The target is a nonstructural protein from unclassified Microviridae.

Target sequence: MKLRLYAVLDKAVQAFNPPLCFRSEGEALRSFAAAVSDDRSMIGKYKTDYAFCFLGFYDDNTGQVESLPAVVSAEASTVLAQLNGYDSPDPFPGG

Starting minibinder: DERRRRRLRRQLEFLLWFRREFQELLAEARRAEDRDEDEIAHYRESIAAIQAWIRSARRQLAQ

Folding the sequences together gives this model.
Amino acid sequence: MKLRLYAVLDKAVQAFNPPLCFRSEGEALRSFAAAVSDDRSMIGKYKTDYAFCFLGFYDDNTGQVESLPAVVSAEASTVLAQLNGYDSPDPFPGG
Amino acid sequence: DERRRRRLRRQLEFLLWFRREFQELLAEARRAEDRDEDEIAHYRESIAAIQAWIRSARRQLAQ
Repeated sequence: MKLRLYAVLDKAVQAFNPPLCFRSEGEALRSFAAAVSDDRSMIGKYKTDYAFCFLGFYDDNTGQVESLPAVVSAEASTVLAQLNGYDSPDPFPGG
Repeated sequence: DERRRRRLRRQLEFLLWFRREFQELLAEARRAEDRDEDEIAHYRESIAAIQAWIRSARRQLAQ
């Protein structure tokens, strides 16, 4: 299966967290939105510090990684509006 | 090396939170009437990967 690779960028320390695999973009965005909705999480408390980035693909049959330049798929500050609106990602979220 | 340790501590908190998130997703997937065994396997594998990252972060912090 060709899984999607995402990582949360922590802007406070200018570093990505370890990548996570998802079966689809929808699964990935819902998981990130759950973190944003939880006021006890670092992401929910400090929304301006975090972006959710698409990194490429991982094929779990071959072990091959197709790496792409990191692309912001959602900002923590706007992801809930993005999902509720049913729109394509805004190329200038938060800005 | 305080910047590296701060990064690792923040990473560890992130990993612990996402492990809990995937554990809850796994529990929901196991209770579903329409069980998706590929979804369950994916969540189990995700939890295992996160646990390996947690062990790595803790080892680096102990050094």

All structures and effects on binding described here were computed, and none has been tested in the laboratory.

## L15M

The first mutant, L15M, was predicted to be harmless. In the binder's first helix, Leu15 had rested against target Pro18. Methionine, similarly hydrophobic but longer, also reached target Leu20, while binder Arg10 lost its salt bridge to target Asp49. The starting design remained the parent sequence.

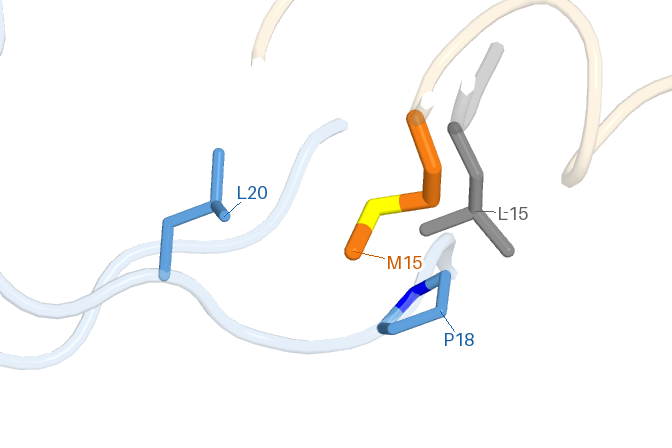
L15M beside target Pro18 and Leu20, with the old side chain gray, the new one orange and target residues blue. Here and below, any dashes link polar atoms that lie close in one sampled model; the text follows the consensus of the predictions, so the two can differ.

## D38E

D38E left the modelled interface about as good as before. Binder Asp38, in the second helix, had only grazed target Arg23, and the longer glutamate found no lasting partner. The mutation was dropped.

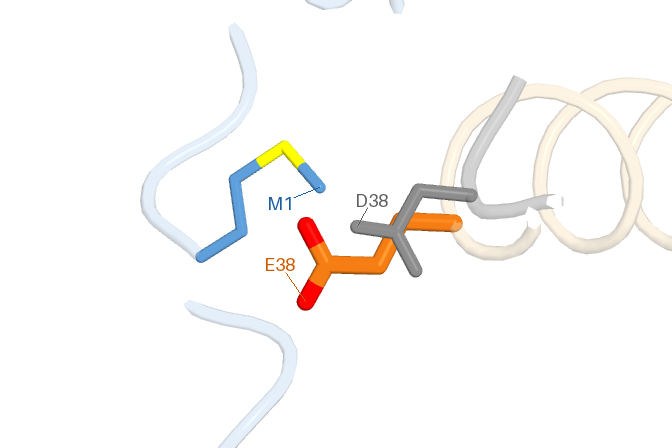
D38E, shown with target Met1.

## R7G and F18M

Together, R7G and F18M were predicted to be harmless. In the first helix, glycine gave up most of Arg7's packing against target Val13 and Ala15, and methionine only brushed target Leu20, where Phe18 had packed. The contacts did not explain this tolerance, and neither mutation was kept.

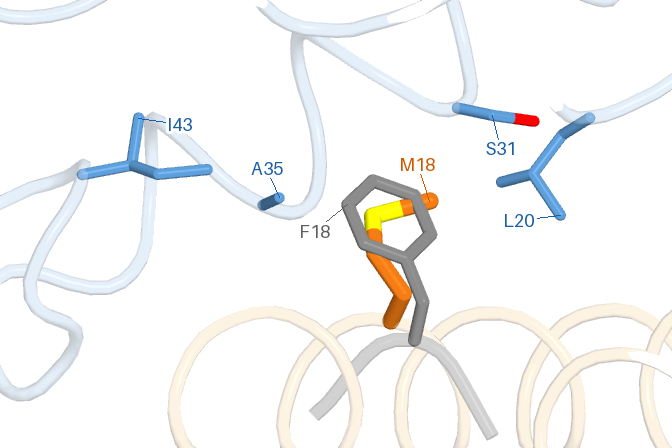
F18M among target Leu20, Ser31, Ala35 and Ile43.

## Q11F and H42V

With Q11F and H42V, the modelled interface deteriorated severely. Binder Gln11 had lain against target Pro18, while His42, in the second helix, had hydrogen-bonded to target Glu27 and the backbone of Cys21. Valine's side chain cannot form such bonds, but the mutant could not be placed reliably on the target, and either mutation might have been responsible. Both were discarded.

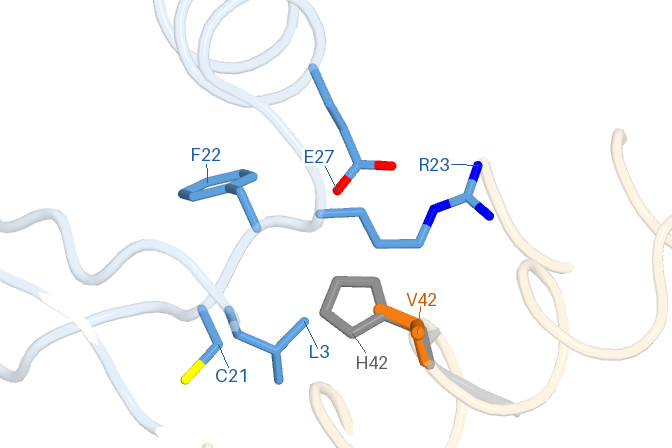
H42V laid onto the earlier design's pose, near target Cys21, Phe22, Arg23 and Glu27.

## R6M and W53Y

R6M and W53Y improved the modelled interface greatly. Methionine made lighter contact with target Val13 than Arg6 had. In the second helix, tyrosine kept Trp53's packing on target Pro18, extended it to Pro19 and hydrogen-bonded to that residue's backbone. Aromatic rings stack well on prolines, though the gain could not be assigned to either mutation alone. This mutant became the parent sequence.

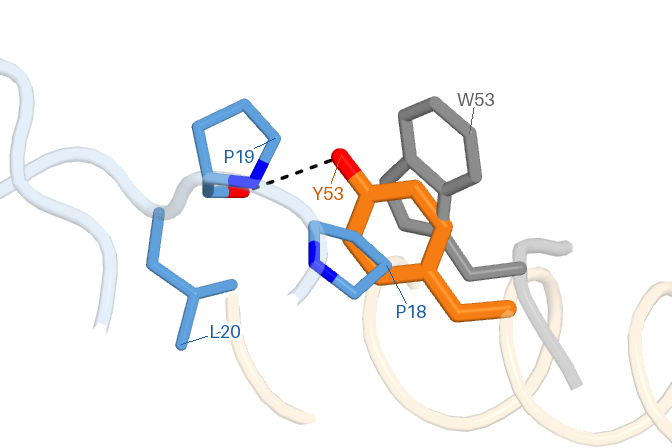
W53Y beside target Pro18, Pro19 and Leu20.

## R10K

R10K was predicted to be very harmful and was rejected. From the first helix, Arg10 had formed salt bridges with target Asp10 and Asp49 and a hydrogen bond with Tyr50. Of these, lysine retained only the bridge to Asp10. Positive charge alone was apparently insufficient, since arginine's broad guanidinium group can engage several partners at once.

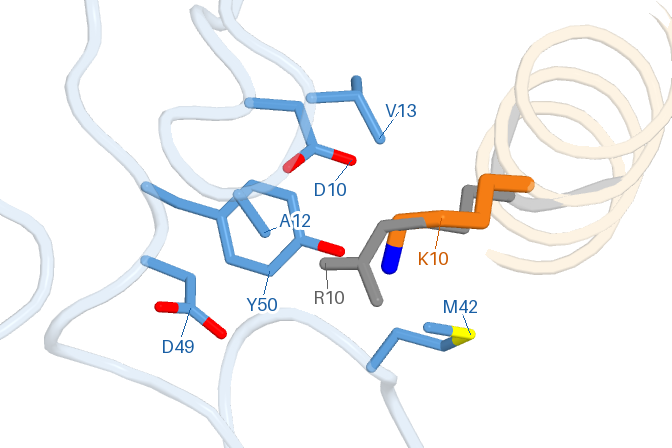
R10K with target Asp10, Val13, Asp49 and Tyr50.

## E45R

E45R made no appreciable difference to the modelled interface. Glu45, in the binder's second helix, had lacked a stable partner, whereas arginine formed a salt bridge with target Asp60. Such pairs may add little when water competes for both charges. The parent sequence stood.

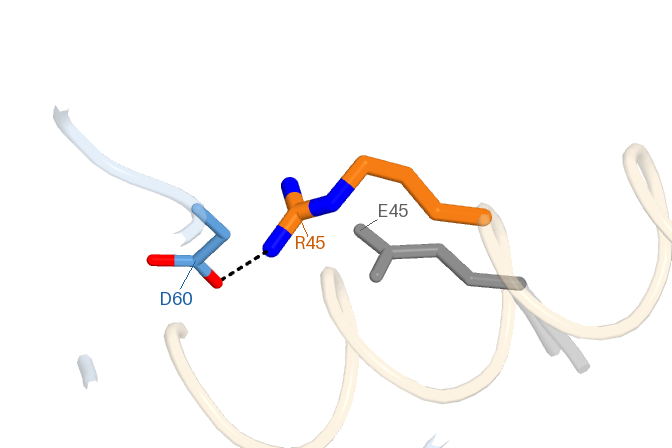
E45R near target Asp60.

## L15W

The modelled interface deteriorated sharply with L15W, which was discarded. Binder Leu15 had been only lightly touching target Pro18, and tryptophan packed against both Pro18 and Leu20. Methionine had reached the same residues harmlessly, so the contacts alone did not explain the loss. Perhaps the rigid double ring was too bulky.

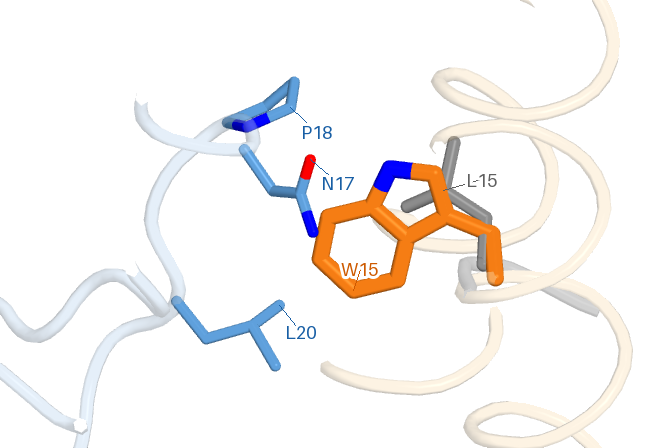
L15W beside target Asn17, Pro18 and Leu20.

## E39Q

The prediction for E39Q was neutral, and it was not kept. In the parent sequence, Glu39 of the second helix only skimmed target Arg23. Glutamine brushed Arg23 and Arg30, suggesting that a negative charge was dispensable here.

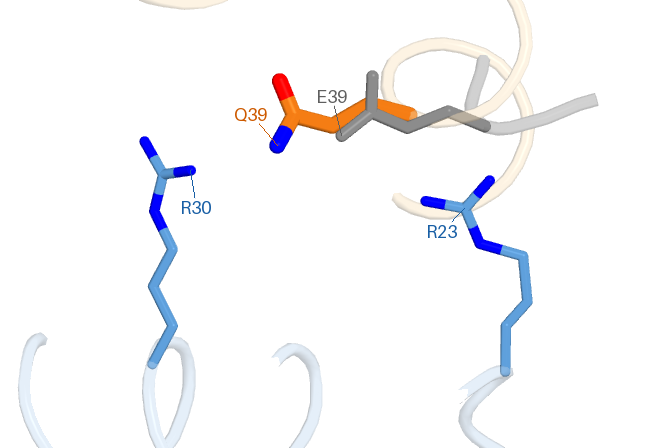
E39Q near target Arg23 and Arg30.

## Y53V

Y53V was predicted to be strongly harmful. Valine still touched target Pro18 but lost tyrosine's packing and hydrogen bond at Pro19. A short, branched side chain probably could not cover the proline pair as a ring did. The binder kept Tyr53.

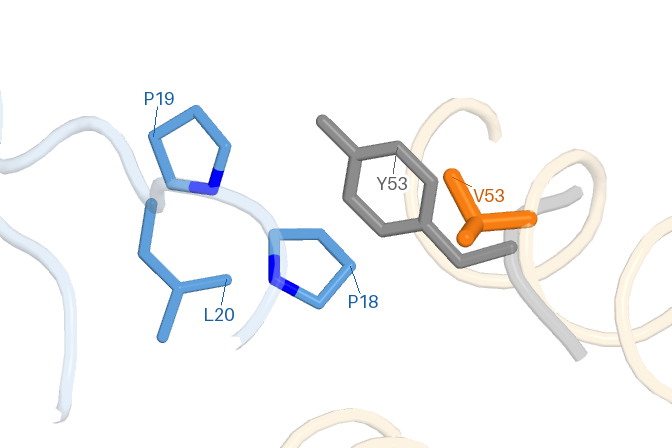
Y53V against target Pro18, Pro19 and Leu20.

## E39R

Under E39R, the modelled interface deteriorated. Arginine pressed against target Arg23, which glutamate had only skimmed, and binder His42 lost its hydrogen bond to target Glu27. Because uncharged glutamine had been tolerated, repulsion between the arginines was a likelier cause than loss of the acid. The mutation was dropped.

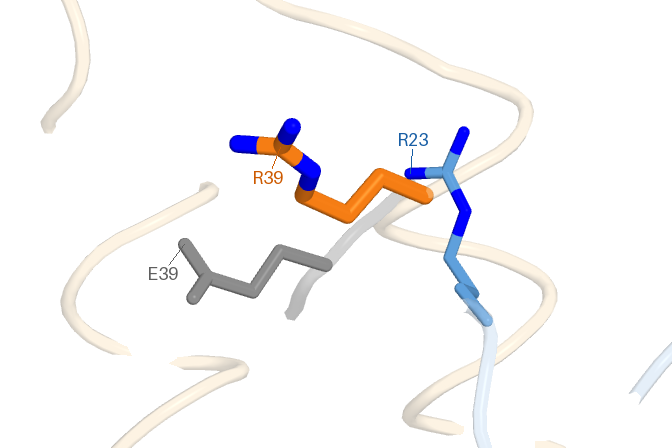
E39R next to target Arg23.

## F14L

F14L was predicted to be helpful and entered the parent sequence. In the first helix, Phe14 had packed against target Val8, Asn17 and Ile43. Leucine kept Val8 and Ile43 and exchanged Asn17 for Met42 and Tyr50, while binder Trp17 gained a hydrogen bond to target Asp38. The smaller side chain seemed to fit this hydrophobic patch more closely.

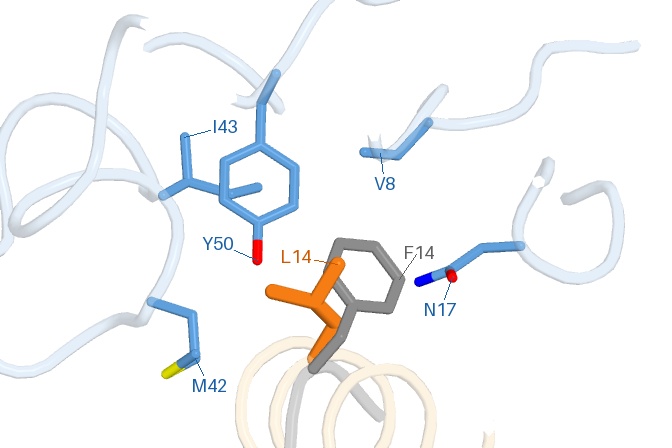
F14L among target Val8, Asn17, Met42, Ile43 and Tyr50.

## F18A and Y43F

Combining F18A with Y43F made the modelled interface deteriorate badly. Alanine lost Phe18's packing on target Val8, Leu20 and Ser31, and phenylalanine lost Tyr43's faint contact with target Arg23 and Glu27. Binder Trp17 also let go of target Asp38. A gap at position 18, which methionine could have partly filled, was a plausible cause, but the mutations were not separated. Neither was retained.

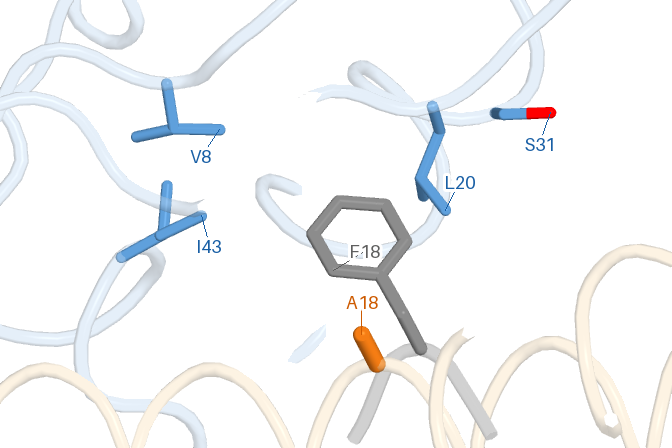
F18A facing target Val8, Leu20, Ser31 and Ile43.

## E21Y

E21Y improved the modelled interface and joined the parent sequence. Glu21, in the first helix, had hardly reached target Ala34, whereas tyrosine packed against both Ser31 and Ala34. These small residues presumably left room for a flat ring to lie along the target helix.

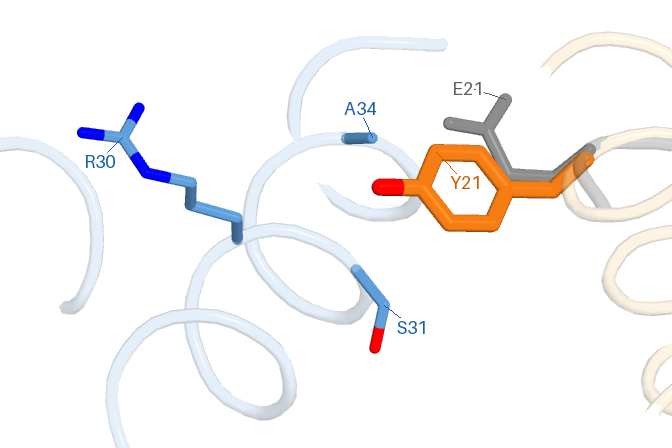
E21Y alongside target Arg30, Ser31 and Ala34.

## R7Q and I50A

The pair R7Q and I50A was predicted to be harmless. Glutamine preserved Arg7's packing on target Val13 and Ala15, while alanine, in the second helix, lost Ile50's contact with target Leu20. Neither that contact nor the charge at position 7 appeared essential, and the parent sequence was unchanged.

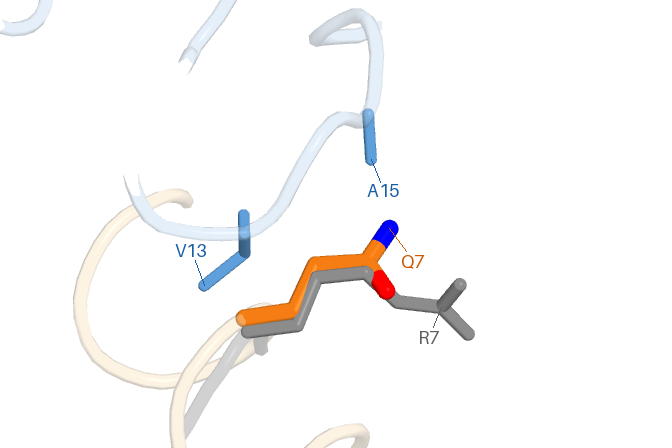
R7Q beside target Val13 and Ala15.

## Y53F

With Y53F, the modelled interface held steady. Phenylalanine packed on target Pro18 but lost tyrosine's packing and hydrogen bond at Pro19. Valine had lost the same contacts and fared far worse, so the ring probably mattered more than the hydroxyl. Tyr53 stayed.

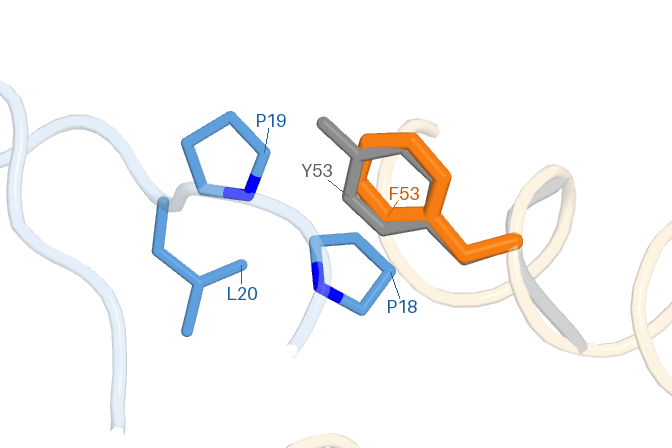
Y53F with target Pro18, Pro19 and Leu20.

## The resulting design

The best design carried R6M, F14L, E21Y and W53Y, and its confidently modelled interface was greatly improved over the start.

Final sequence: DERRRMRLRRQLELLLWFRRYFQELLAEARRAEDRDEDEIAHYRESIAAIQAYIRSARRQLAQ

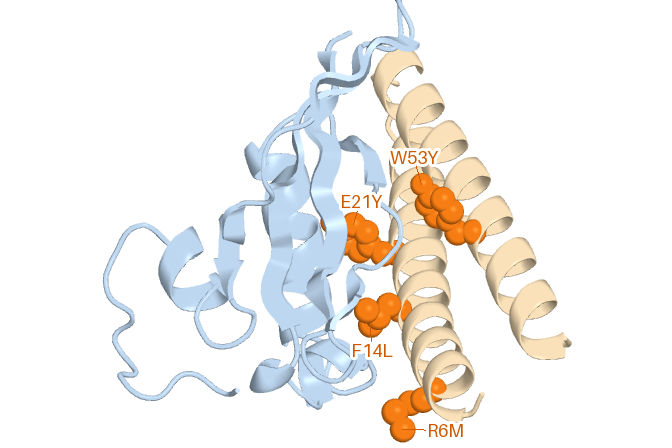
The final complex, with the target pale blue, the binder pale orange and side chains that differ from the start as orange spheres.

Along the binder's first helix, the predictions favored arginine at position 10, bridging target Asp10 and Asp49, and leucine at 14, against target Val8, Met42, Ile43 and Tyr50. They also favored tyrosine at 21, over target Ser31 and Ala34, and probably a sizeable hydrophobic residue at 18, near target Leu20. Binder Trp17 lay against target Ala34, Ala35 and Asp38 but was never varied.

In the second helix, they favored tyrosine or phenylalanine at 53, against target Pro18. Binder His42, hydrogen-bonded to target Glu27, seemed worth preserving, although it was never changed alone. Binder positions 7, 38, 45 and 50 tolerated the substitutions tried.

The choices predicted to be harmful were lysine at binder position 10, tryptophan at 15, valine at 53 and arginine at 39, facing target Arg23, along with the paired mutations Q11F with H42V and F18A with Y43F.